# A Nanobody on the First Helix of a Response Regulator

The surface at issue is one flank of a small, compact protein. The binder covers the exposed side of the target's first long helix, much of it nonpolar, and reaches a loop near the far end of the chain that leads into another helix. Charged residues sit at the margins. The target is a two-component system response regulator from an Acidobacteriota bacterium, a member of a family that relays signals in bacteria. The binder is a nanobody, a single antibody domain that makes contact through three variable loops and part of its framework. Both the structures and the verdicts below were computed; no affinity was measured.

Target sequence: MKILVVDDDPAMLIVAALALEKIGGHEVLQAQDGAEAIQCAKEKRPDAILMDMVMPDLDGPDVLEKLRAHEETGQIPVIFHTAKNSPSDVRSMLALGAKGVIGKPFDPLMLPGEIARILQS

Starting binder sequence: QVQLQESGGGLVQPGGSLTLSCAASGYDSTVLFSGWFRQAPGKENEGVAAIIPAIGETTYADSVKGRFTISRDNAKDTVYLRMNSLKPEDTAIYYCASLRRNLRTGGAYTYWGQGTQVTVSS

Predicted starting complex, target first:
């Protein structure tokens, strides 16, 4: 798959890309902020987006809302990647239209399997 | 408390080589990944190289592929960045970072060093 990873933390970006490419066998695109993420989603049409909830300027919910407003990006499944993973936080993110939630920090060895499970549900 | 300390930076001519070291100290922890990052003046911090020690896989930024090599000495808890064929655009403050799970608490955090300057003068 082609997966867009969005996170303002460069450590999270590079380790997620390493895990998804080398373990998951995916093509990975990276964005460091919400504006870059929206532009990349329109231009490259990823199959899924793994996105941080908390980012400066446009946060994860803002980006999700903007993606849903465009017909070309509105169907791309979005998985939030967040330290805020209490049951109530997860319910809130699913209510916003996220496909699923992965907690931070993730284990790089488990990340591709977690994404696959979420996308199959 | 994990502390990371970089060393090995300095001034080098274009085409030269440097090896950076990042030594860790503190509690025993499981290293989930280690990486090198850089920040040039007026630019955002970018990933340069990373390693997942459990499986030995590495990745590199396209701009350094073939010139830089990340490696880790597990016994010394030290990660290295060997930089060859250095260019003026490699001038930056280089930071090491690692994601570690604390064996006592189960919490995992990203720890950052304080940085070491690399200057490639044309």
């Amino acid at each position: 798959m082609k997966i867009l990873v969005v996170d303002d933390d460069p450590a999270m970006l590079i380790v997620a890309a390493l895990a998804l490419e080398k373990i998951g066998g995916h093509e990975v695109l990276q964005a460091q902020d919400g504006a870059e993420a929206i532009q990349c989603a329109k231009e490259k049409r990823p199959d899924a987006i793994l996105m941080d909830m908390v980012m400066p300027d446009l946060d994860g919910p803002d980006v999700l809302e903007k993606l849903r407003a465009h017909e070309e990006t509105g169907q791309i499944p979005v998985i939030f990647h967040t330290a805020k993973n209490s049951p109530s936080d997860v319910r809130s993110m699913l209510a916003l239209g996220a496909k699923g939630v992965i907690g931070k920090p993730f284990d790089p060895l488990m990340l591709p399997g977690e994404i696959a499970r979420i996308l199959q549900s | 408390q994990v502390q990371l300390q970089e060393s090995g930076g300095g001034l080098v001519q274009p085409g030269g080589s440097l090896t950076l070291s990042c030594a860790a100290s503190g509690y025993d922890s499981t290293v989930l990944f280690s990486g090198w990052f850089r920040q040039a003046p007026g630019k955002e911090n970018e990933g340069v190289a990373a390693i997942i020690p459990a499986i030995g896989e590495t990745t590199y930024a396209d701009s350094v592929k073939g010139r830089f090599t990340i490696s880790r000495d597990n016994a010394k808890d030290t990660v290295y960045l060997r930089m060859n064929s250095l260019k003026p655009e490699d001038t930056a403050i280089y930071y090491c970072a690692s994601l570690r799970r604390n064996l006592r608490t189960g919490g995992a955090y990203t720890y950052w060093g304080q940085g070491t300057q690399v200057t490639v003068s044309s």

Residues are numbered sequentially along each chain, not by an antibody scheme. At the start, the binder's Phe33, in the first loop, lay against the target's Ala11 and Val15, while its neighbour Leu32 met Pro108. Framework residue Phe37 covered Pro10, Ala11 and Ile14. From the second loop, Ala50, Ile52, Ile55 and Thr59 lined the helix as far as Ile23, and Glu57 lay along Lys22. The third loop offered Leu99 and Ala108 to Pro105. Each step below was judged against the incumbent, the best design so far.

## The loop edges

The first step put phenylalanine in place of Ala54, at the tip of the second loop. In this binder, the edit was predicted to reduce binding, and the incumbent stayed. Ala54 had only grazed the target's Leu109. With phenylalanine there, the model could no longer place the binder with confidence, perhaps because the ring was too large for the space.

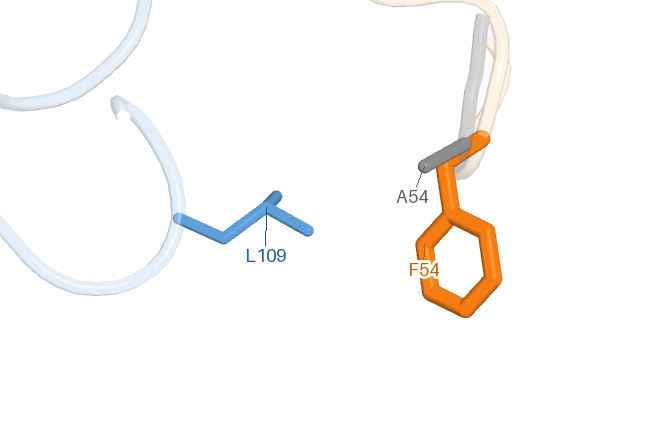
Ala54 (gray) and its phenylalanine replacement (orange), with the target's Leu109 in blue. Throughout, dashed lines are the polar contacts of just the one model drawn; the description keeps to bonds found in a majority of the models.

The second step put asparagine in place of Thr30, in the first loop. The expected effect was neutral for binding, and the edit was not carried forward. Neither side chain held a steady contact with the target, so exchanging one small polar group for another probably had little to act on.

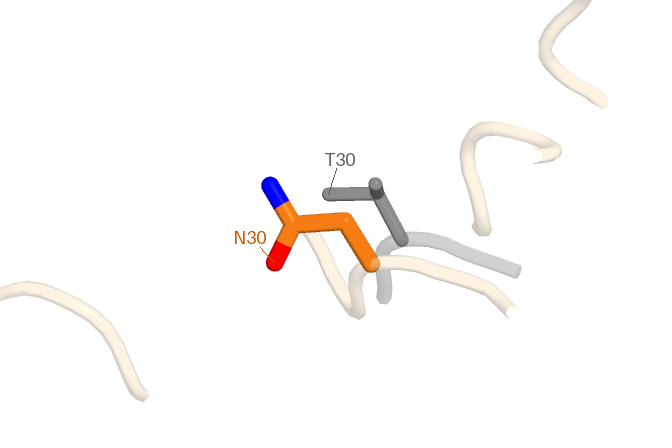
Asparagine in place of Thr30, with no target residue close enough to be drawn.

The third step put valine in place of Thr110, late in the third loop. The affinity flag, itself a prediction, read flat, and the incumbent was kept. Thr110 had lightly touched Ala11 and Met12 of the target; Val110 kept only a light touch on Met12. The two side chains are similar in size, which may be why so little changed.

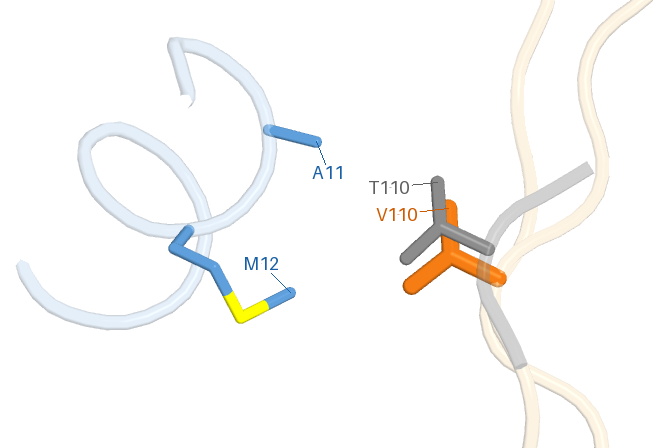
Valine in place of Thr110, beside the target's Ala11 and Met12.

The fourth step combined glycine in place of Ala54, aspartate in place of Ile55 and leucine in place of Arg101, the last in the third loop. In this binder, the set was predicted to reduce binding, and it was dropped. Ile55 had rested on the target's Ile23 and Leu109, while Ala54 and Arg101 made only slight contact with Leu109 and Pro105. No reliable pose emerged for the variant. A charged aspartate facing nonpolar residues is a plausible cause, but the edits were not separated.

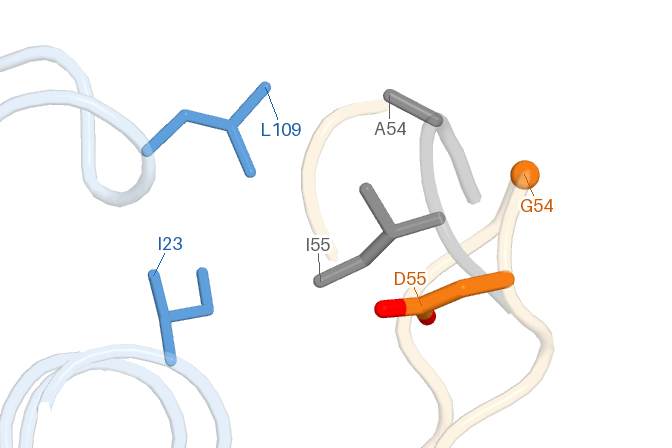
Aspartate in place of Ile55 and glycine in place of Ala54, near the target's Ile23 and Leu109.

## The centre of the helix contact

The fifth step combined leucine in place of Phe33, lysine in place of Ala50 and leucine in place of Ile51. The predicted effect was strongly unfavorable for binding, and the incumbent stayed. Phe33 had covered Ala11 and Val15, Ala50 had sat on Ile14, and Ile51 had brushed Leu18. The model lost confidence in the whole arrangement. Lysine's charge suits nonpolar Ile14 poorly, which may have contributed, though no single edit can be blamed.

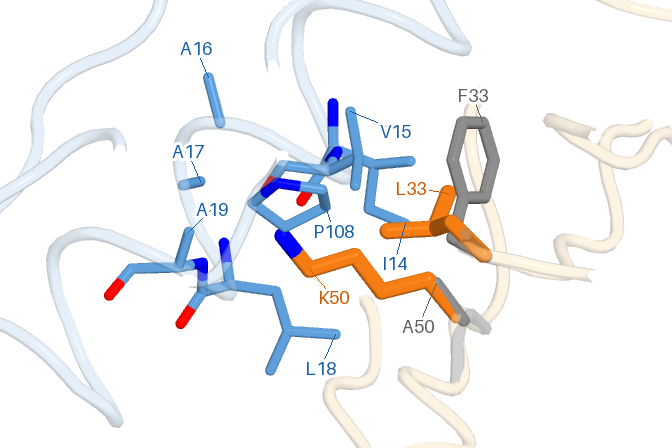
Leucine in place of Phe33 and lysine in place of Ala50, laid onto the earlier design's pose, with the target's Ile14 to Ala19 and Pro108.

The sixth step put glutamate in place of Gly107, in the third loop. The predicted affinity flag read up, and the edit became part of the new incumbent. Neither the glycine nor the binder's new Glu107 held a steady contact with the target. Elsewhere, the binder's Arg101 gained a salt bridge with the target's Asp107, while Phe33 lost its hold on Ala11. The new pairing of opposite charges may have helped, but the contacts do not settle the matter.

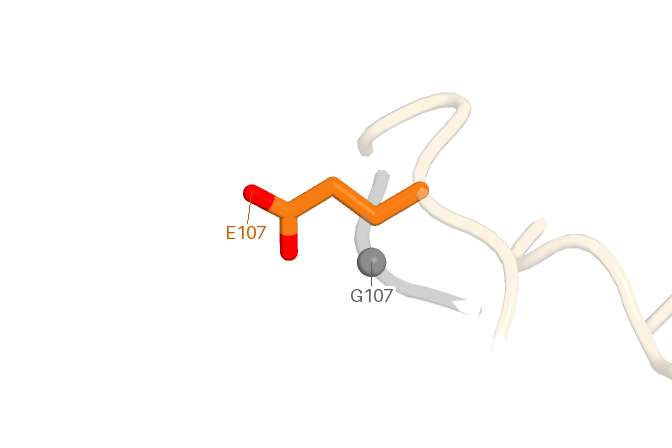
Glutamate in place of Gly107, with no target residue close enough to be drawn.

The seventh step combined tryptophan in place of Ala50, leucine in place of Ile55 and methionine in place of Thr59. In this binder, the set was predicted to reduce binding, and it was not kept. Trp50 still met Ile14, Leu55 exchanged Leu109 for Leu18 while keeping Ile23, and Met59 kept Leu18 but lost Ile14. The binder also shifted. Phe33 gained Ala11 and Ile14, and Ile52 gained Val15, but Asn45 left Pro10, Ile52 left Pro108 and Leu99 left Pro105. The added bulk may have forced the shift, though the edits cannot be judged apart.

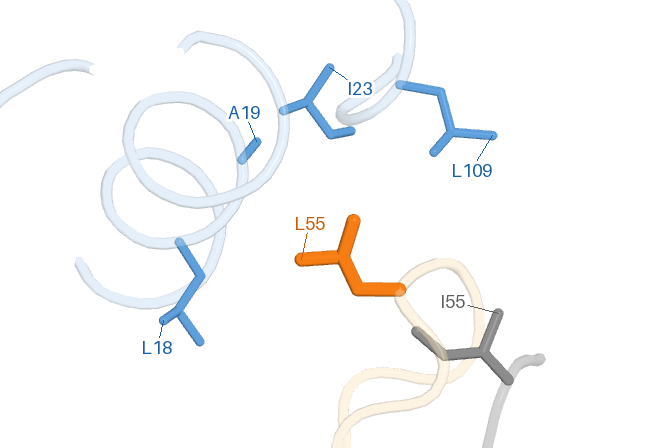
Leucine in place of Ile55, with the old binder laid onto the new pose, near the target's Leu18, Ala19, Ile23 and Leu109.

The eighth step put tyrosine in place of Leu99, in the third loop. The effect was predicted to be neutral for binding, and the incumbent stood. Tyr99 stayed against Pro105, and its side chain added a hydrogen bond to the backbone of the target's Phe106. Phe33 regained Ala11 and Ala108 settled on Pro105, but the salt bridge between Arg101 and Asp107 was lost. These gains and losses may have offset one another.

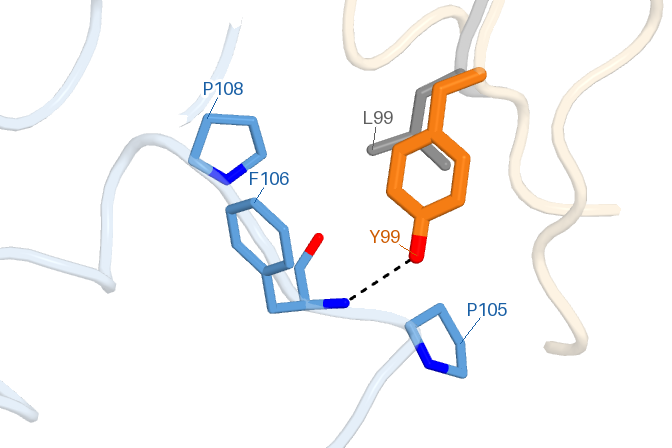
Tyrosine in place of Leu99, beside the target's Pro105, Phe106 and Pro108.

## Position 33 and the third loop

The ninth step put tryptophan in place of Phe33. The computed affinity flag read strongly up, and the edit was carried forward. Phe33 had been resting on Val15 alone; Trp33 covered Val15, Ala11 and Pro108. A larger aromatic side chain can bury more nonpolar surface, which fits both the wider contact and the large predicted gain.

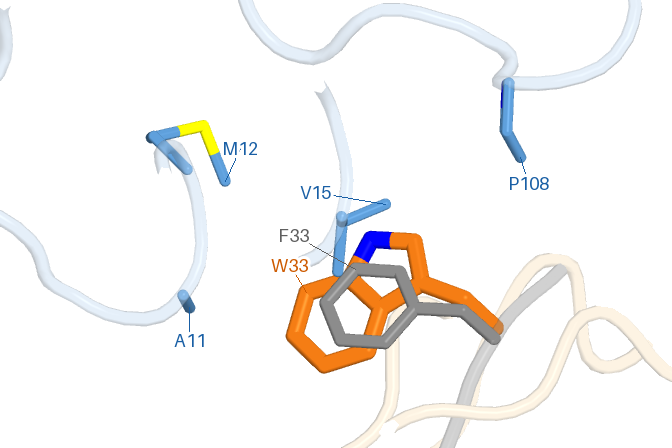
Tryptophan in place of Phe33, facing the target's Ala11, Met12, Val15 and Pro108.

The tenth step combined leucine in place of Thr59, tyrosine in place of Leu99 and tyrosine in place of Ala108. In this binder, the set was predicted to reduce binding, and the incumbent remained. Leu59 kept Leu18 but exchanged Ile14 for Ala17. Tyr99 stayed on Pro105, and Tyr108 found no steady partner. Asn45 gained a hydrogen bond from its backbone to the target's Gln32, yet Trp33 lost Pro108 and Ile52 lost Ala19. The larger side chains may have disturbed these neighbours; which one did so is unknown.

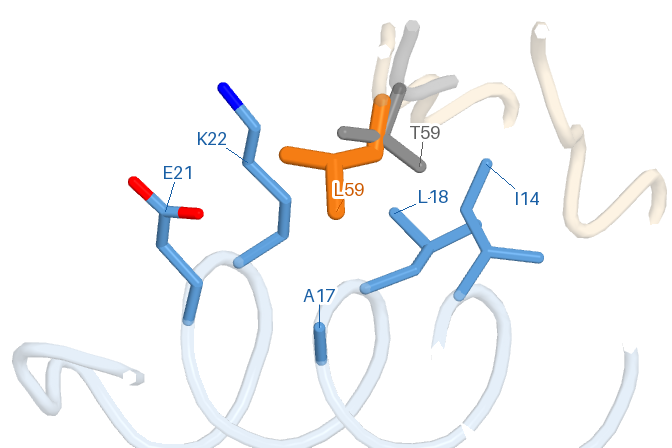
Leucine in place of Thr59, near the target's Ile14, Ala17, Leu18, Glu21 and Lys22.

The eleventh step combined methionine in place of Trp33, leucine in place of Thr59 and tyrosine in place of Ala108. The predicted effect was strongly unfavorable for binding, and the set was dropped. The model gave no trustworthy placement, so the fate of the old contacts of Trp33 and Thr59 cannot be read. Losing the broad aromatic surface of tryptophan may have mattered, but the edits were made together.

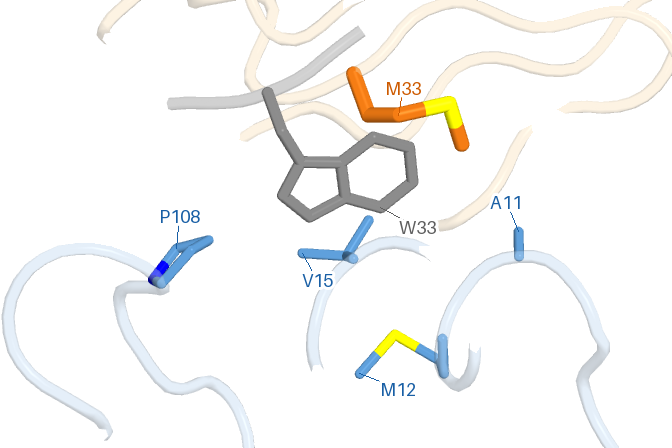
Methionine in place of Trp33, near the target's Ala11, Met12, Val15 and Pro108.

The twelfth step put tyrosine in place of Leu99, this time beside Trp33. The modelled affinity flag read strongly down, and leucine was kept. Tyr99 still lay on Pro105, but framework residue Trp112 lost its contact with Ala11. The same edit had been neutral beside Phe33, so crowding between two large aromatic residues is a possible explanation.

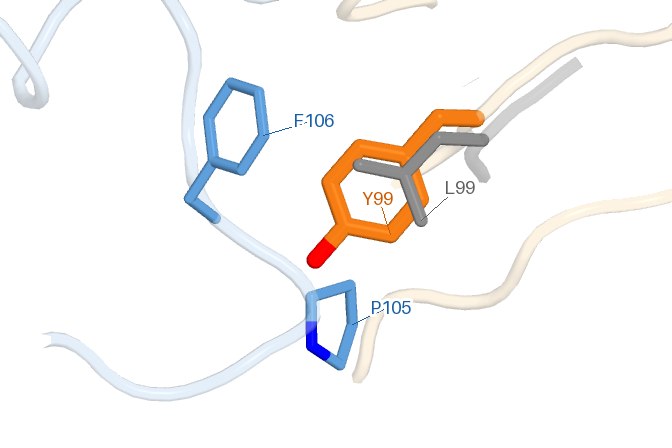
Tyrosine in place of Leu99, beside the target's Pro105 and Phe106.

The thirteenth step put methionine in place of Trp33, alone. In this binder, the edit was predicted to reduce binding greatly, and tryptophan stayed. Met33 kept Ala11 and Val15 but gave up Pro108, and the binder shifted. Ile55 gained Leu18, and Leu99 gained Ala11 and Met12, while Asn45 lost Pro10, Ala50 lost Ile14 and Ile52 lost Ala19. The slimmer methionine probably left part of the surface uncovered.

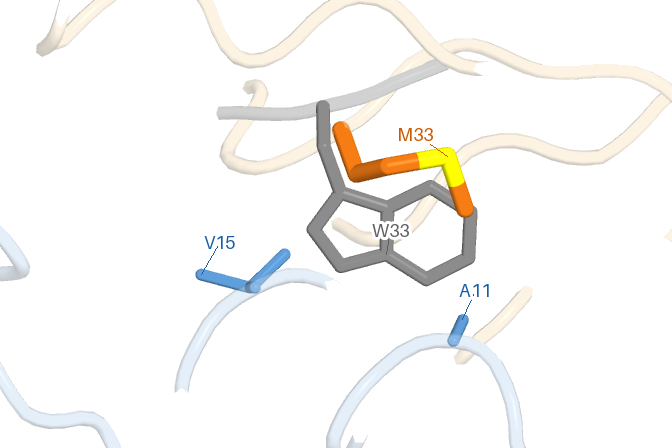
Methionine in place of Trp33, with the old binder laid onto the new pose, against the target's Ala11 and Val15.

The fourteenth step put phenylalanine in place of Leu99. The effect was predicted to be strongly unfavorable for binding, and the incumbent held. Phe99 kept Pro105, while Ile55 lost Leu109. As with tyrosine, an aromatic ring beside Trp33 may simply have been too bulky; the direct contact gives no other clue.

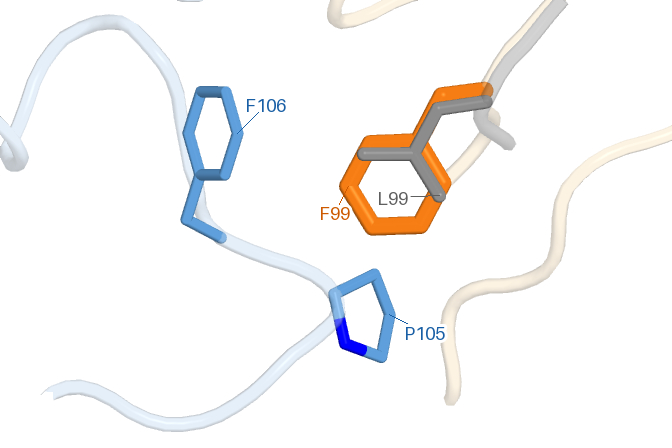
Phenylalanine in place of Leu99, beside the target's Pro105 and Phe106.

The fifteenth step combined methionine in place of Trp33, tyrosine in place of Leu99 and tyrosine in place of Ala108. The predicted affinity flag read up, and all of these edits entered the new incumbent. Met33 kept Ala11 and Val15. Tyr99 moved from Pro105 to Met12, Val15 and Pro108, and its side chain bonded to the backbone of Phe106. Tyr108 covered Pro105 and Phe106, where Ala108 had only grazed Pro105. Asn45 also gained a backbone hydrogen bond to Gln32. Against this, Ile52 lost Pro108, Ile55 lost Leu109, and the binder's Glu44 came near the target's Asp33, a pairing of like charges. The slimmer methionine may have made room for the tyrosines; the credit belongs to the combination.

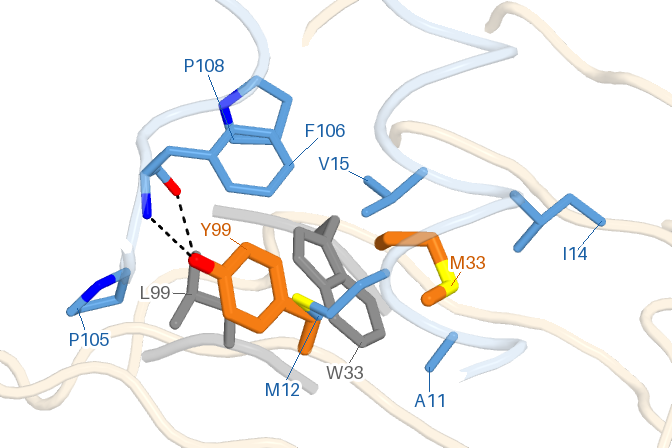
Tyrosine in place of Leu99 and methionine in place of Trp33, among the target's Ala11, Met12, Ile14, Val15, Pro105, Phe106 and Pro108.

## The second loop along the helix

The sixteenth step put valine in place of Ile52. In this binder, the edit was predicted to reduce binding, and isoleucine was kept. Ile52 had covered Leu18 and Ala19; Val52 held only Leu18. Valine is the smaller side chain and probably could not fill the same space.

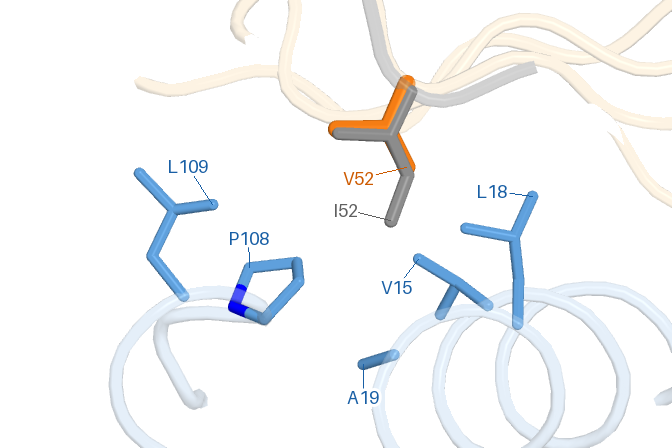
Valine in place of Ile52, near the target's Val15, Leu18, Ala19, Pro108 and Leu109.

The seventeenth step put tyrosine in place of Ile55. The predicted effect was strongly unfavorable for binding, and the incumbent was retained. Tyr55 kept Ile23 and even added Leu109, but Ile52 lost Ala19 and Tyr108 lost Phe106. The larger side chain may have cost more among its neighbours than it gained directly.

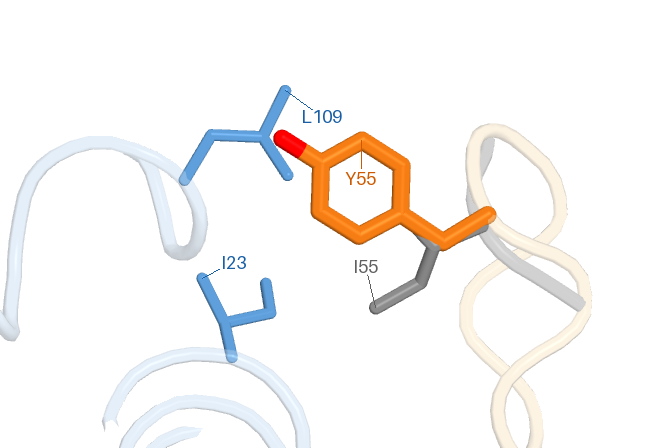
Tyrosine in place of Ile55, beside the target's Ile23 and Leu109.

The best design overall was therefore the one from the fifteenth step, carrying Met33, Tyr99, Glu107 and Tyr108. It was predicted to bind far better than the start, with a confidently modelled interface.

Final binder sequence: QVQLQESGGGLVQPGGSLTLSCAASGYDSTVLMSGWFRQAPGKENEGVAAIIPAIGETTYADSVKGRFTISRDNAKDTVYLRMNSLKPEDTAIYYCASYRRNLRTGEYYTYWGQGTQVTVSS

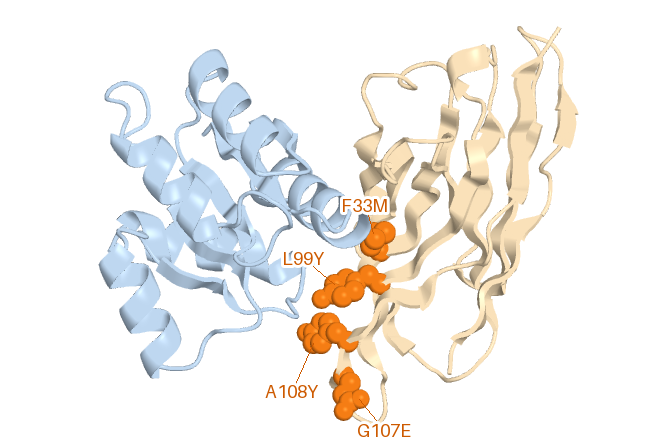
The whole final complex, target pale blue and binder pale orange, with the side chains that differ from the start as orange spheres.

## What this target wants from a binder

The predictions favor a nonpolar binder surface along the first helix, closed at one end by the third loop. Position 33 needs a side chain that covers Ala11 and Val15. Tryptophan did this best beside Leu99, whereas methionine was favored only together with Tyr99 and Tyr108. Position 99 must be chosen with position 33 in mind: leucine suited Trp33, and aromatic replacements there were disfavored. Tyr108 was never tested alone, so its own share is unknown.

In the second loop, isoleucine was favored at position 52 over valine, and at position 55 over tyrosine. Aspartate or leucine at 55 appeared only in sets that fared worse, as did lysine or tryptophan at 50 and leucine or methionine at 59. Keeping Ala50 and Thr59 is thus the cautious choice, not a proven need. Phenylalanine at 54 is best avoided.

Glu107 was favored for reasons the contacts leave open, while positions 30 and 110 tolerated the modest changes tried. Phe37, Trp112 and Glu57 hold contacts in the final model but were never varied, so their importance is only inferred. Glu44, close to the target's Asp33, is an untested place where removing a like charge might help.